Shaping a minibinder against a RapZ C-terminal domain

The chemical problem at this site is to satisfy two kinds of surface at once: a strand edge whose backbone offers hydrogen bonds, and neighbouring phenylalanine, methionine and leucine side chains that call for nonpolar cover. The target is a RapZ C-terminal domain-containing protein from Oenococcus, possibly just one domain of it, and the binder has 91 residues.

Target sequence: MKIKVISFGYKYENMPKASFVFDLRFLKNPYWQPGMRTLSGLDQAVFDFVMSAAGSEDFYQQLKQMVGLALKLAQAKETAGGHVADEVTIAFGCTGGQHRSVAFAQRLGQDLAAEGYDAAICHRDLAKSQKREIARLKEETKA

Starting binder: MSLADLFEKVLRVVRFLLDDDDDDDDDDDIIKKILEALGFDPSDASIIKDDKNNVTRVFFKTPNGDTIVMAFVHFDGNFIFVGMMLLDDDD

In silico complex, binder last:
């Protein structure tokens, strides 16, 4: 069983096909913090801001428990000779797909890999979103 | 109907309910309105509230026989739709 943990932005294309979808837009948006607009959830400052924001740690622990239970049940079913999906996709969304969703997807993918799952991480809209923010900042400082 | 299609529809319904001037709905009324707007009978859904963790999960079946779980949290005085998952039901 392979696991794909994907981040995406709701302002871009439709959400990816997934077995789990989580909407992080209720969490505090790092975008408005000085210096964070062009960074991403892969940068430690943004990651720490996202994970320390009110509600983030509690929500992460709850979603991880829900995902973990479903994955353990799928493994038990596969071991007993039942059929399970070849790939399980877990999707995290925020507005831009750059900060909150990237941080959560990175954390979950790393935690699942540390627990022995075959987990891969994909940040669908990160490159596009970050490029747009860099260009926007450059335009704002022009003149 | 895929999980992504259901998720997007739930988001649209939730946005519509937040724009409603009549904001006296409790959690169960919100869940009922979402299920009805999705075309499901609320009496066929199971609602499990975890008050210790401020999480509510709503289980229902699609016409295909798939089991869907909607997840809601209580956060900052609000009842918020935060996720959806498909439980594999090939038994």
């Amino acid at each position: 069983m392979k696991i794909k943990v994907i981040s995406f932005g709701y302002k871009y294309e439709n959400m990816p096909k997934a077995s789990f979808v989580f909407d992080l837009r209720f969490l505090k948006n790092p975008y408005w913090q000085p210096g964070m607009r062009t960074l991403s959830g892969l940068d430690q400052a943004v990651f720490d801001f996202v994970m320390s924001a009110a509600g983030s740690e509690d929500f992460y622990q709850q979603l991880k428990q829900m995902v973990g239970l479903a994955l353990k049940l799928a493994q038990a079913k596969e071991t007993a000779g039942g059929h399970v999906a070849d790939e399980v996709t877990i999707a995290f969304g925020c507005t831009g797909g750059q900060h909150r969703s990237v941080a959560f997807a990175q954390r979950l993918g790393q935690d699942l890999a540390a627990e022995g799952y075959d987990a891969a991480i994909c940040h669908r809209d990160l490159a596009k979103s970050q490029k747009r923010e860099i260009a926007r900042l450059k335009e704002e400082t022009k003149a | 109907m895929s999980l992504a299609d259901l998720f997007e529809k739930v988001l649209r319904v939730v946005r519509f309910l937040l724009d409603d001037d009549d904001d006296d709905d409790d959690d169960d009324d919100i869940i009922k309105k979402i299920l009805e707007a999705l075309g499901f009978d609320p009496s066929d859904a199971s609602i499990i509230k975890d008050d210790k963790n401020n999480v509510t999960r709503v289980f229902f079946k699609t016409p295909n026989g798939d089991t869907i779980v909607m997840a809601f949290v209580h956060f900052d005085g609000n009842f918020i739709f935060v996720g959806m998952m498909l439980l594999d039901d090939d038994d």

All structures and outcomes here are computed predictions, and none comes from an assay.

At the start, the binder's fourth strand pairs with the target, with Val82, Met84 and Leu86 making backbone hydrogen bonds to target Asp23, Val21 and Ser19, respectively. Its third strand lies over target Phe26 and Phe59, and its first helix rests against target Met15. Every replacement is made in the binder, on the current lead.

Trial 1 changes alanine 71 to methionine, which is predicted to raise affinity greatly. In the third strand, alanine has no steady contact, whereas methionine reaches target Phe59, Gln62 and Met66. The long, flexible side chain probably fills nonpolar space that a methyl group leaves empty. This variant becomes the current lead.

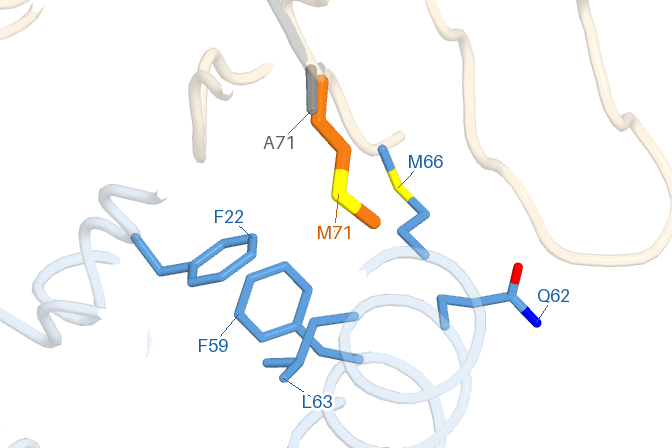
Alanine 71 to methionine by target Phe59, Gln62 and Met66, with the old side chain gray, the new one orange and target residues blue. Each close-up shows one of several predicted models, with close polar atoms joined by dashes; some don't hold up in repeat predictions, and the text doesn't count them.

In trial 2, after arginine 57 to valine and aspartate 91 to tyrosine, the binder is expected to show a loss in affinity. Valine, in the second strand, still touches target Met66 but cannot make arginine's hydrogen bond to target Gln62. The terminal tyrosine finds target Lys77, apparently without compensating. Neither replacement is kept.

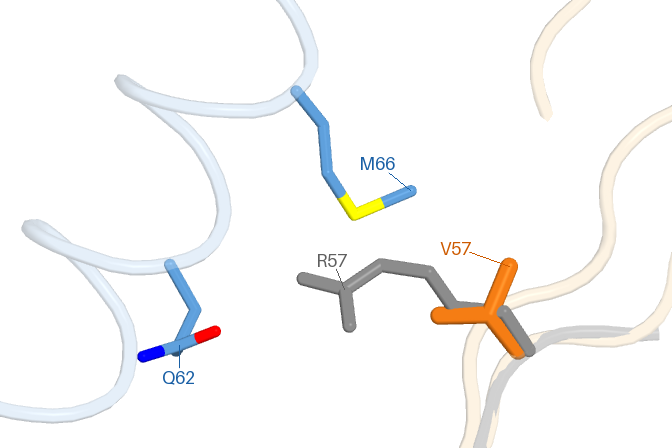
Arginine 57 to valine near target Gln62 and Met66.

Trial 3 pairs glutamate 8 to glutamine with asparagine 53 to glycine, likely giving a poorer binder than the current lead. Position 8 stays against target Met15. The loop glycine loses target Gln62, as does binder Val55, which may outweigh a new contact between binder Met71 and target Phe22. The lead stands.

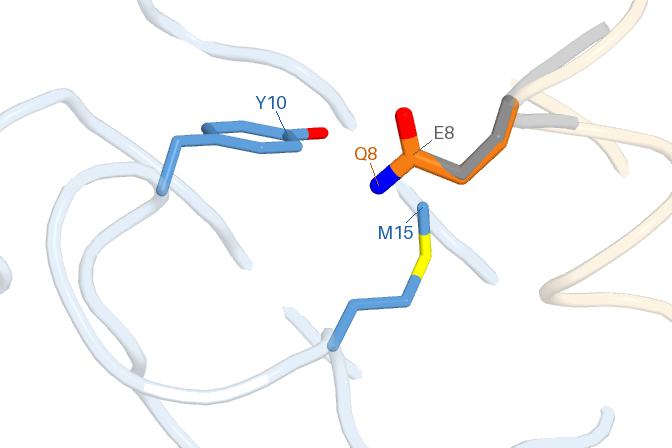
Glutamate 8 to glutamine beside target Tyr10 and Met15.

If trial 4's asparagine 53 to methionine and valine 82 to leucine are tested, they should come out far behind the current lead. The variant has no reliable bound arrangement. Valine sits against target Phe26 and Phe59, where leucine may fit badly, but the two replacements cannot be separated. Both are dropped.

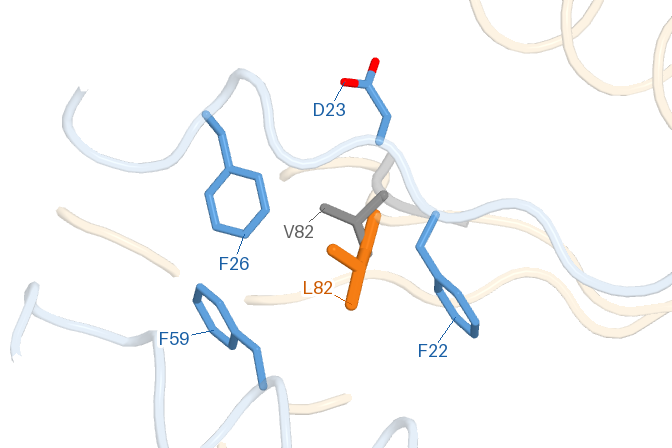
Valine 82 to leucine among target Phe22, Asp23, Phe26 and Phe59.

Trial 5 changes glycine 83 to valine and methionine 85 to tryptophan, which sharply lowers predicted affinity. Again the complex cannot be modelled with confidence. In the lead, glycine grazes target Val21 and Phe22, and methionine lies on target Phe20, Phe22 and Met66. Extra bulk could force the paired strands apart, and neither replacement carries forward.

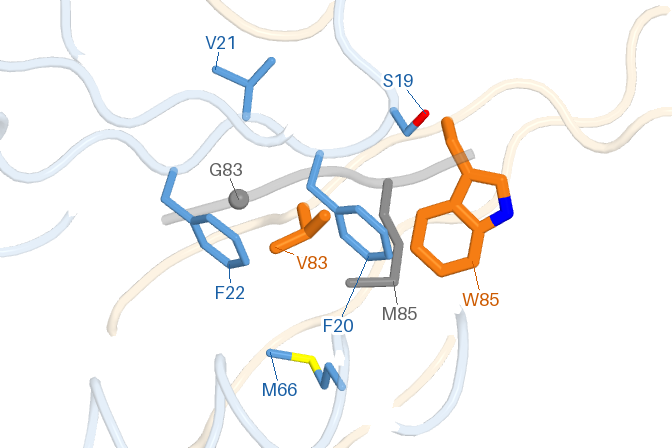
Methionine 85 to tryptophan and glycine 83 to valine by target Phe20, Val21, Phe22 and Met66.

After arginine 57 to isoleucine and leucine 87 to methionine in trial 6, the binder is expected to show a large loss in affinity. Isoleucine keeps target Met66 but, like valine, gives up the hydrogen bond to target Gln62. Position 87, in the fourth strand, loses target Ala70. Either loss may contribute, and the lead is unchanged.

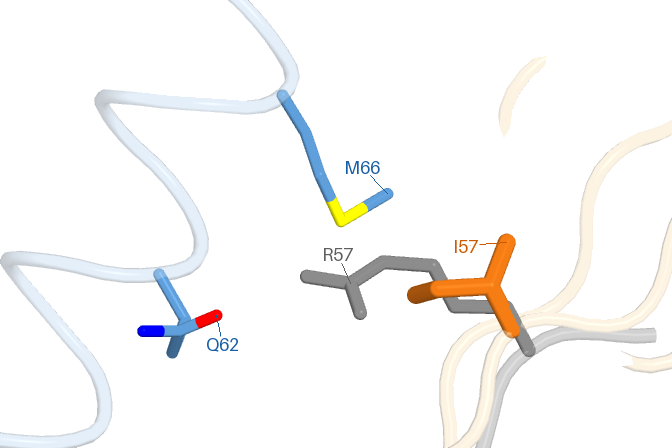
Arginine 57 to isoleucine near target Gln62 and Met66.

Trial 7 combines leucine 3 to isoleucine with alanine 4 to proline, likely giving a better binder than the current lead. These positions keep their contacts with target Ser19 and Met15, respectively. The gains are distant: binder Leu87 reaches target Leu69, and binder Asp89 forms a salt bridge and a backbone hydrogen bond with target Lys77. Proline is well tolerated at the start of a helix, and the pair may subtly reseat the binder. Both enter the lead.

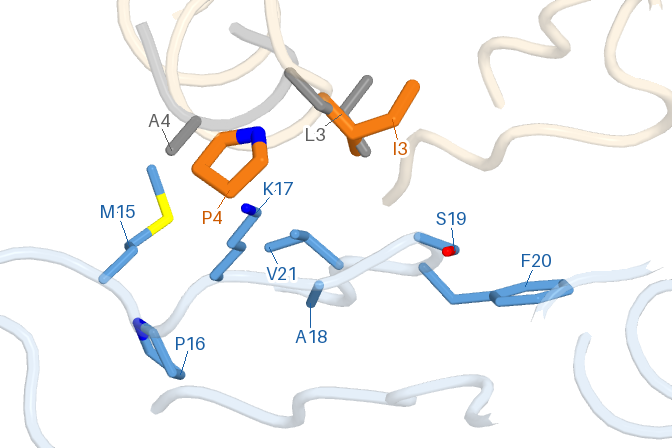
Leucine 3 to isoleucine and alanine 4 to proline along the target stretch from Met15 to Val21.

If trial 8's methionine 85 to leucine and leucine 87 to threonine are tested, they should fall far behind the current lead. Position 85 keeps its partners, but threonine loses target Leu69, Ala70 and Leu73, and binder Asp89 loses its salt bridge. A short polar side chain seems a poor match for this nonpolar helix face, though the leucine may also matter. Both are discarded.

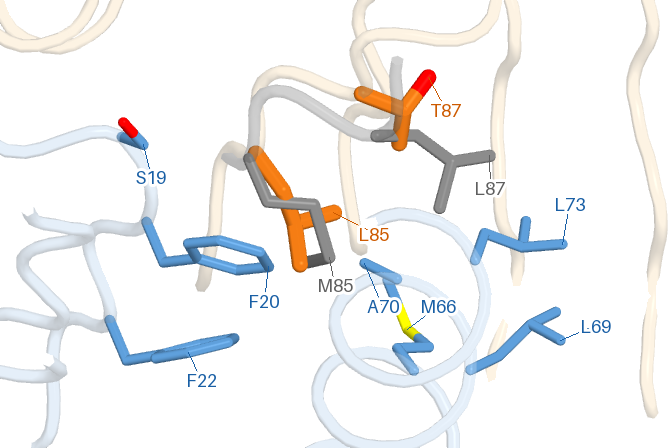
Methionine 85 to leucine and leucine 87 to threonine by target Phe20, Phe22, Met66, Leu69, Ala70 and Leu73.

Trial 9 changes phenylalanine 7 to arginine and valine 82 to alanine, which is predicted to lower affinity greatly. Arginine hydrogen bonds to the backbone of target Ala18 but abandons target Met15 and Asp23, and binder Ile3 and Pro4 lose their contacts. Alanine preserves the strand pairing but no longer reaches target Phe26. Reduced nonpolar cover is a plausible cause, and the lead stays.

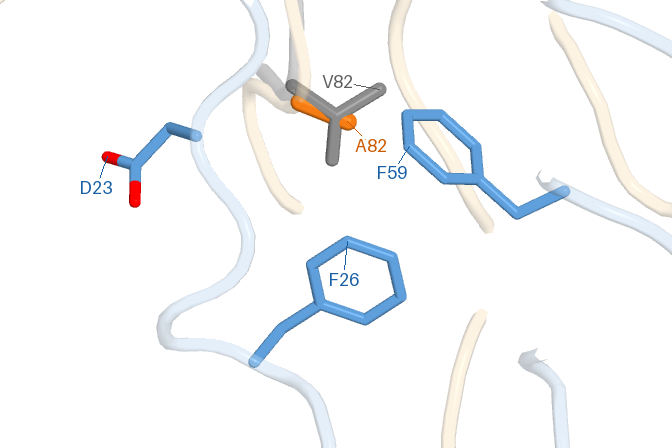
Valine 82 to alanine by target Asp23, Phe26 and Phe59.

In trial 10, after aspartate 50 to leucine and aspartate 88 to asparagine, the binder is expected to show about the same affinity as the current lead. Position 50, in the first strand, hardly engages the target either way. Asparagine exchanges a salt bridge with target Lys77 for a hydrogen bond and touches target Leu73, suggesting that this charge is dispensable. The pair is not adopted.

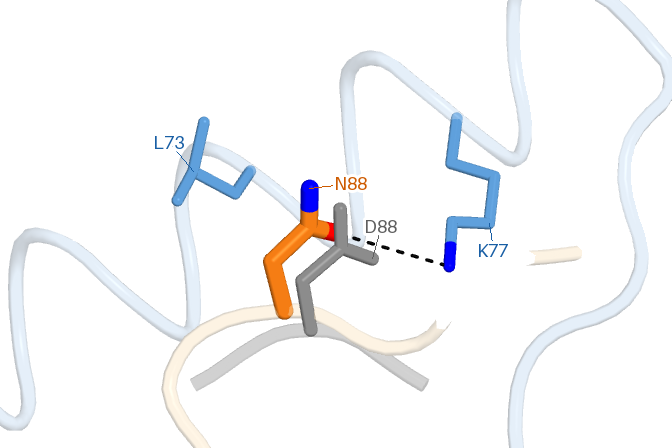
Aspartate 88 to asparagine beside target Leu73 and Lys77.

Trial 11 joins methionine 85 to glycine with aspartate 89 to serine, likely giving a better binder than the current lead. Glycine surrenders methionine's packing and only brushes target Ser19 and Phe20. Serine loses the salt bridge to target Lys77 but keeps the backbone hydrogen bond, while binder Arg57 gains a bond to the backbone of target Gln62. Removing bulk might let the sheet settle closer, although the contacts do not clearly explain the gain. Both replacements are carried forward.

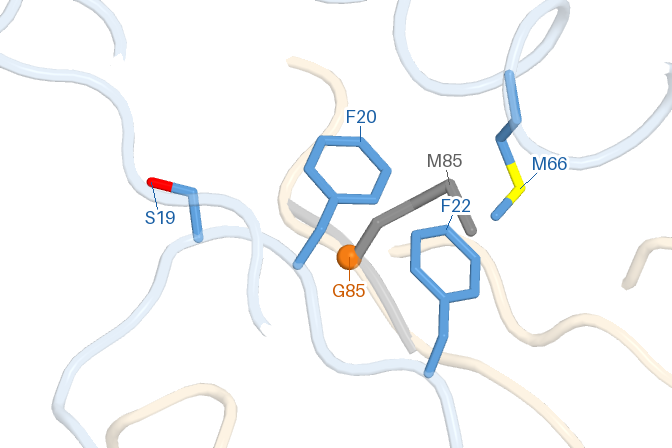
Methionine 85 to glycine by target Ser19, Phe20, Phe22 and Met66.

If trial 12's isoleucine 3 to arginine and glycine 85 to lysine are tested, they should come out far behind the current lead. No dependable complex emerges. Both put long, charged side chains near target Ser19, and lysine would face the nonpolar target Phe20, where burying a charge could be costly. Neither is retained.

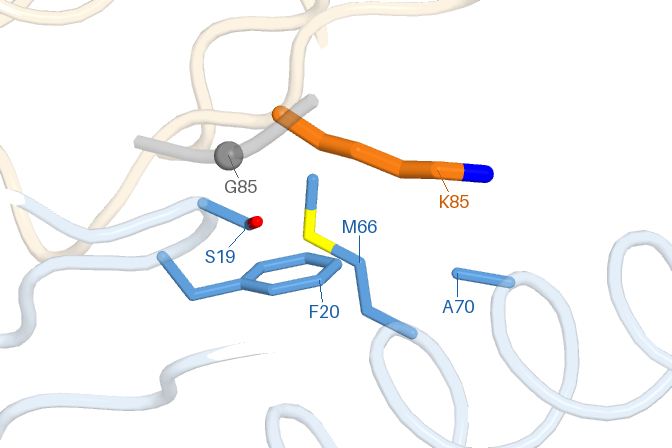
Glycine 85 to lysine near target Ser19, Phe20, Met66 and Ala70.

Trial 13 changes proline 4 to methionine and valine 82 to isoleucine, which lowers predicted affinity. Methionine adds target Pro16 to the existing contact with target Lys17. Isoleucine holds target Phe26 but loses target Phe59, as does binder Met71, so even one extra carbon may disturb this cluster. The helix also sheds contacts, leaving the cause uncertain. The lead holds.

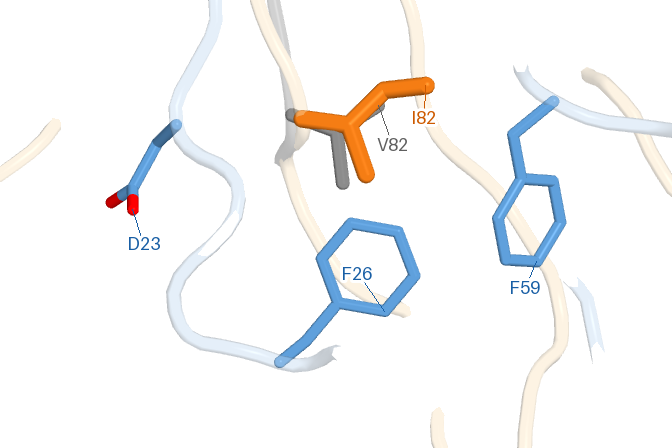
Valine 82 to isoleucine by target Asp23, Phe26 and Phe59.

After glycine 83 to lysine alone in trial 14, the binder is expected to show a large loss in affinity. No convincing bound structure remains. Glycine lies close to target Val21 and Phe22 in the middle of the paired strand, which probably leaves no room for a long, charged side chain. Glycine stays.

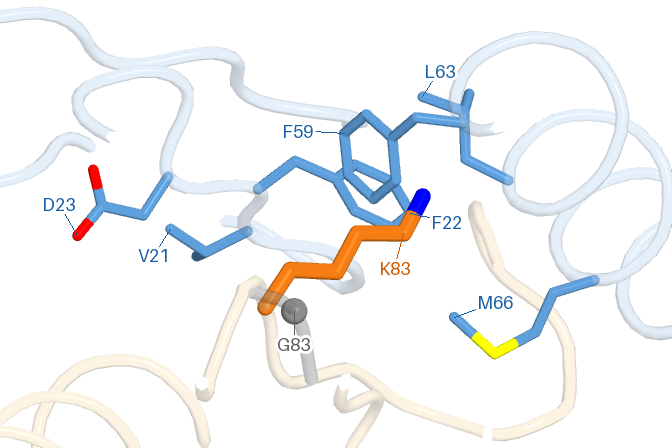
Glycine 83 to lysine, laid onto the earlier design's pose, among target Val21, Phe22, Phe59, Leu63 and Met66.

Trial 15 pairs phenylalanine 16 to arginine with methionine 84 to alanine, giving a binder likely on par with the current lead. Position 16, in the first helix, has no steady contact in either form. Position 84 holds target Val21 through its backbone, which alanine does equally well. The lead is unchanged.

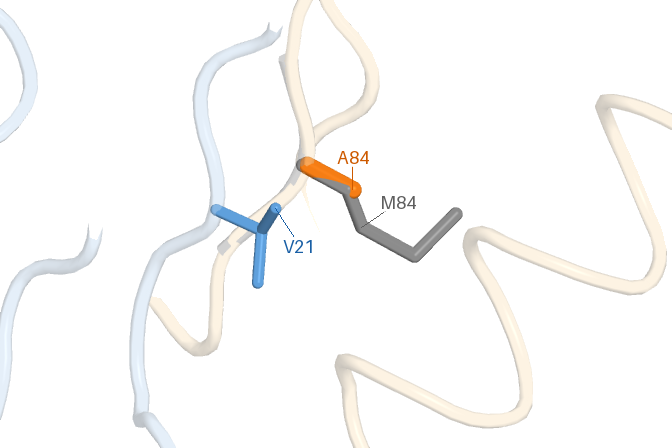
Methionine 84 to alanine opposite target Val21.

If trial 16's methionine 84 to alanine and aspartate 90 to proline are tested, they should come out level with the current lead. The backbone bond to target Val21 persists, and proline, in the tail, merely skims target Lys77. The side chain at 84 again appears to matter little. Neither replacement is taken up.

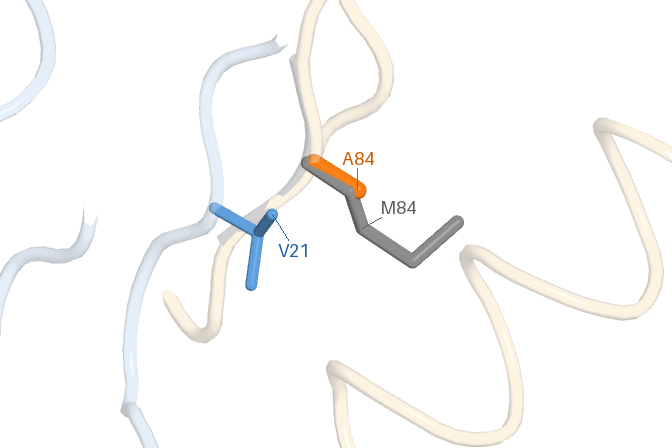
Methionine 84 to alanine next to target Val21.

Trial 17 changes leucine 87 to valine and aspartate 88 to phenylalanine, which leaves predicted affinity about the same. Valine keeps target Leu69 and trades target Ala70 and Leu73 for Met66. Phenylalanine lies against target Leu73 and Lys77, while binder Asp91 takes over the salt bridge. These exchanges seem to balance, and the lead remains.

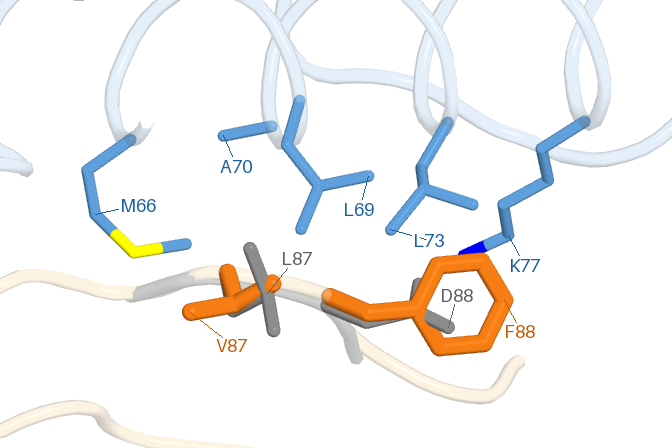
Leucine 87 to valine and aspartate 88 to phenylalanine by target Met66, Leu69, Ala70, Leu73 and Lys77.

In trial 18, after glycine 83 to asparagine and leucine 86 to phenylalanine, the binder is expected to show a large loss in affinity. Asparagine hydrogen bonds to the backbone of target Val21 and touches target Phe22, and position 86 keeps its bond to target Ser19. These contacts do not explain the loss, though crowding at 83 would fit the valine and lysine results. Both are dropped.

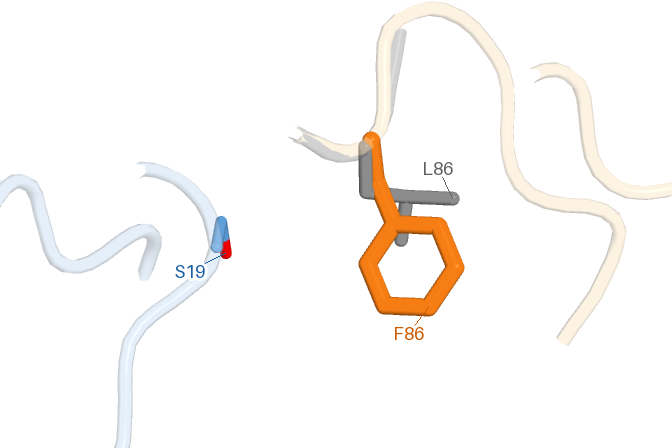
Leucine 86 to phenylalanine opposite target Ser19.

The best design overall comes from trial 11 and carries Ile3, Pro4, Met71, Gly85 and Ser89. It has a confidently modelled interface and is predicted to bind far better than the start.

Final binder: MSIPDLFEKVLRVVRFLLDDDDDDDDDDDIIKKILEALGFDPSDASIIKDDKNNVTRVFFKTPNGDTIVMMFVHFDGNFIFVGMGLLDSDD

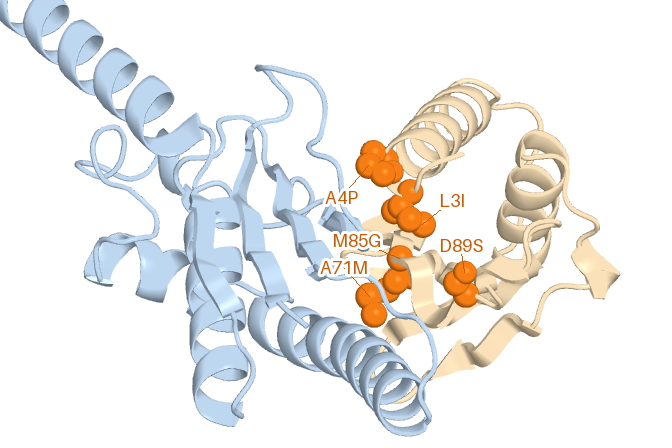
The final complex, with the target pale blue, the binder pale orange and the side chains that differ from the start as orange spheres.

For this target, the predictions favor a binder strand that pairs through the backbone at 82, 84 and 86, with latitude in the side chain at 84. They favor methionine at 71, the only replacement to help on its own, and valine at 82, which joins binder Val73, Phe75 and Ile80 around target Phe26. Glycine is preferred at 83 and, together with Ser89, at 85. The other favored binder residues are Arg57 for hydrogen bonding to target Gln62, leucine or valine at 87 against target Leu69, and Ile3, Pro4 and Phe7 in the helix, although this evidence comes from paired replacements. Individual salt bridges to target Lys77 appear optional. The predictions argue against any of the tested side chains at 83, bulk or charge at 85, resizing Val82, and giving up nonpolar packing for polar groups at 7 or 87.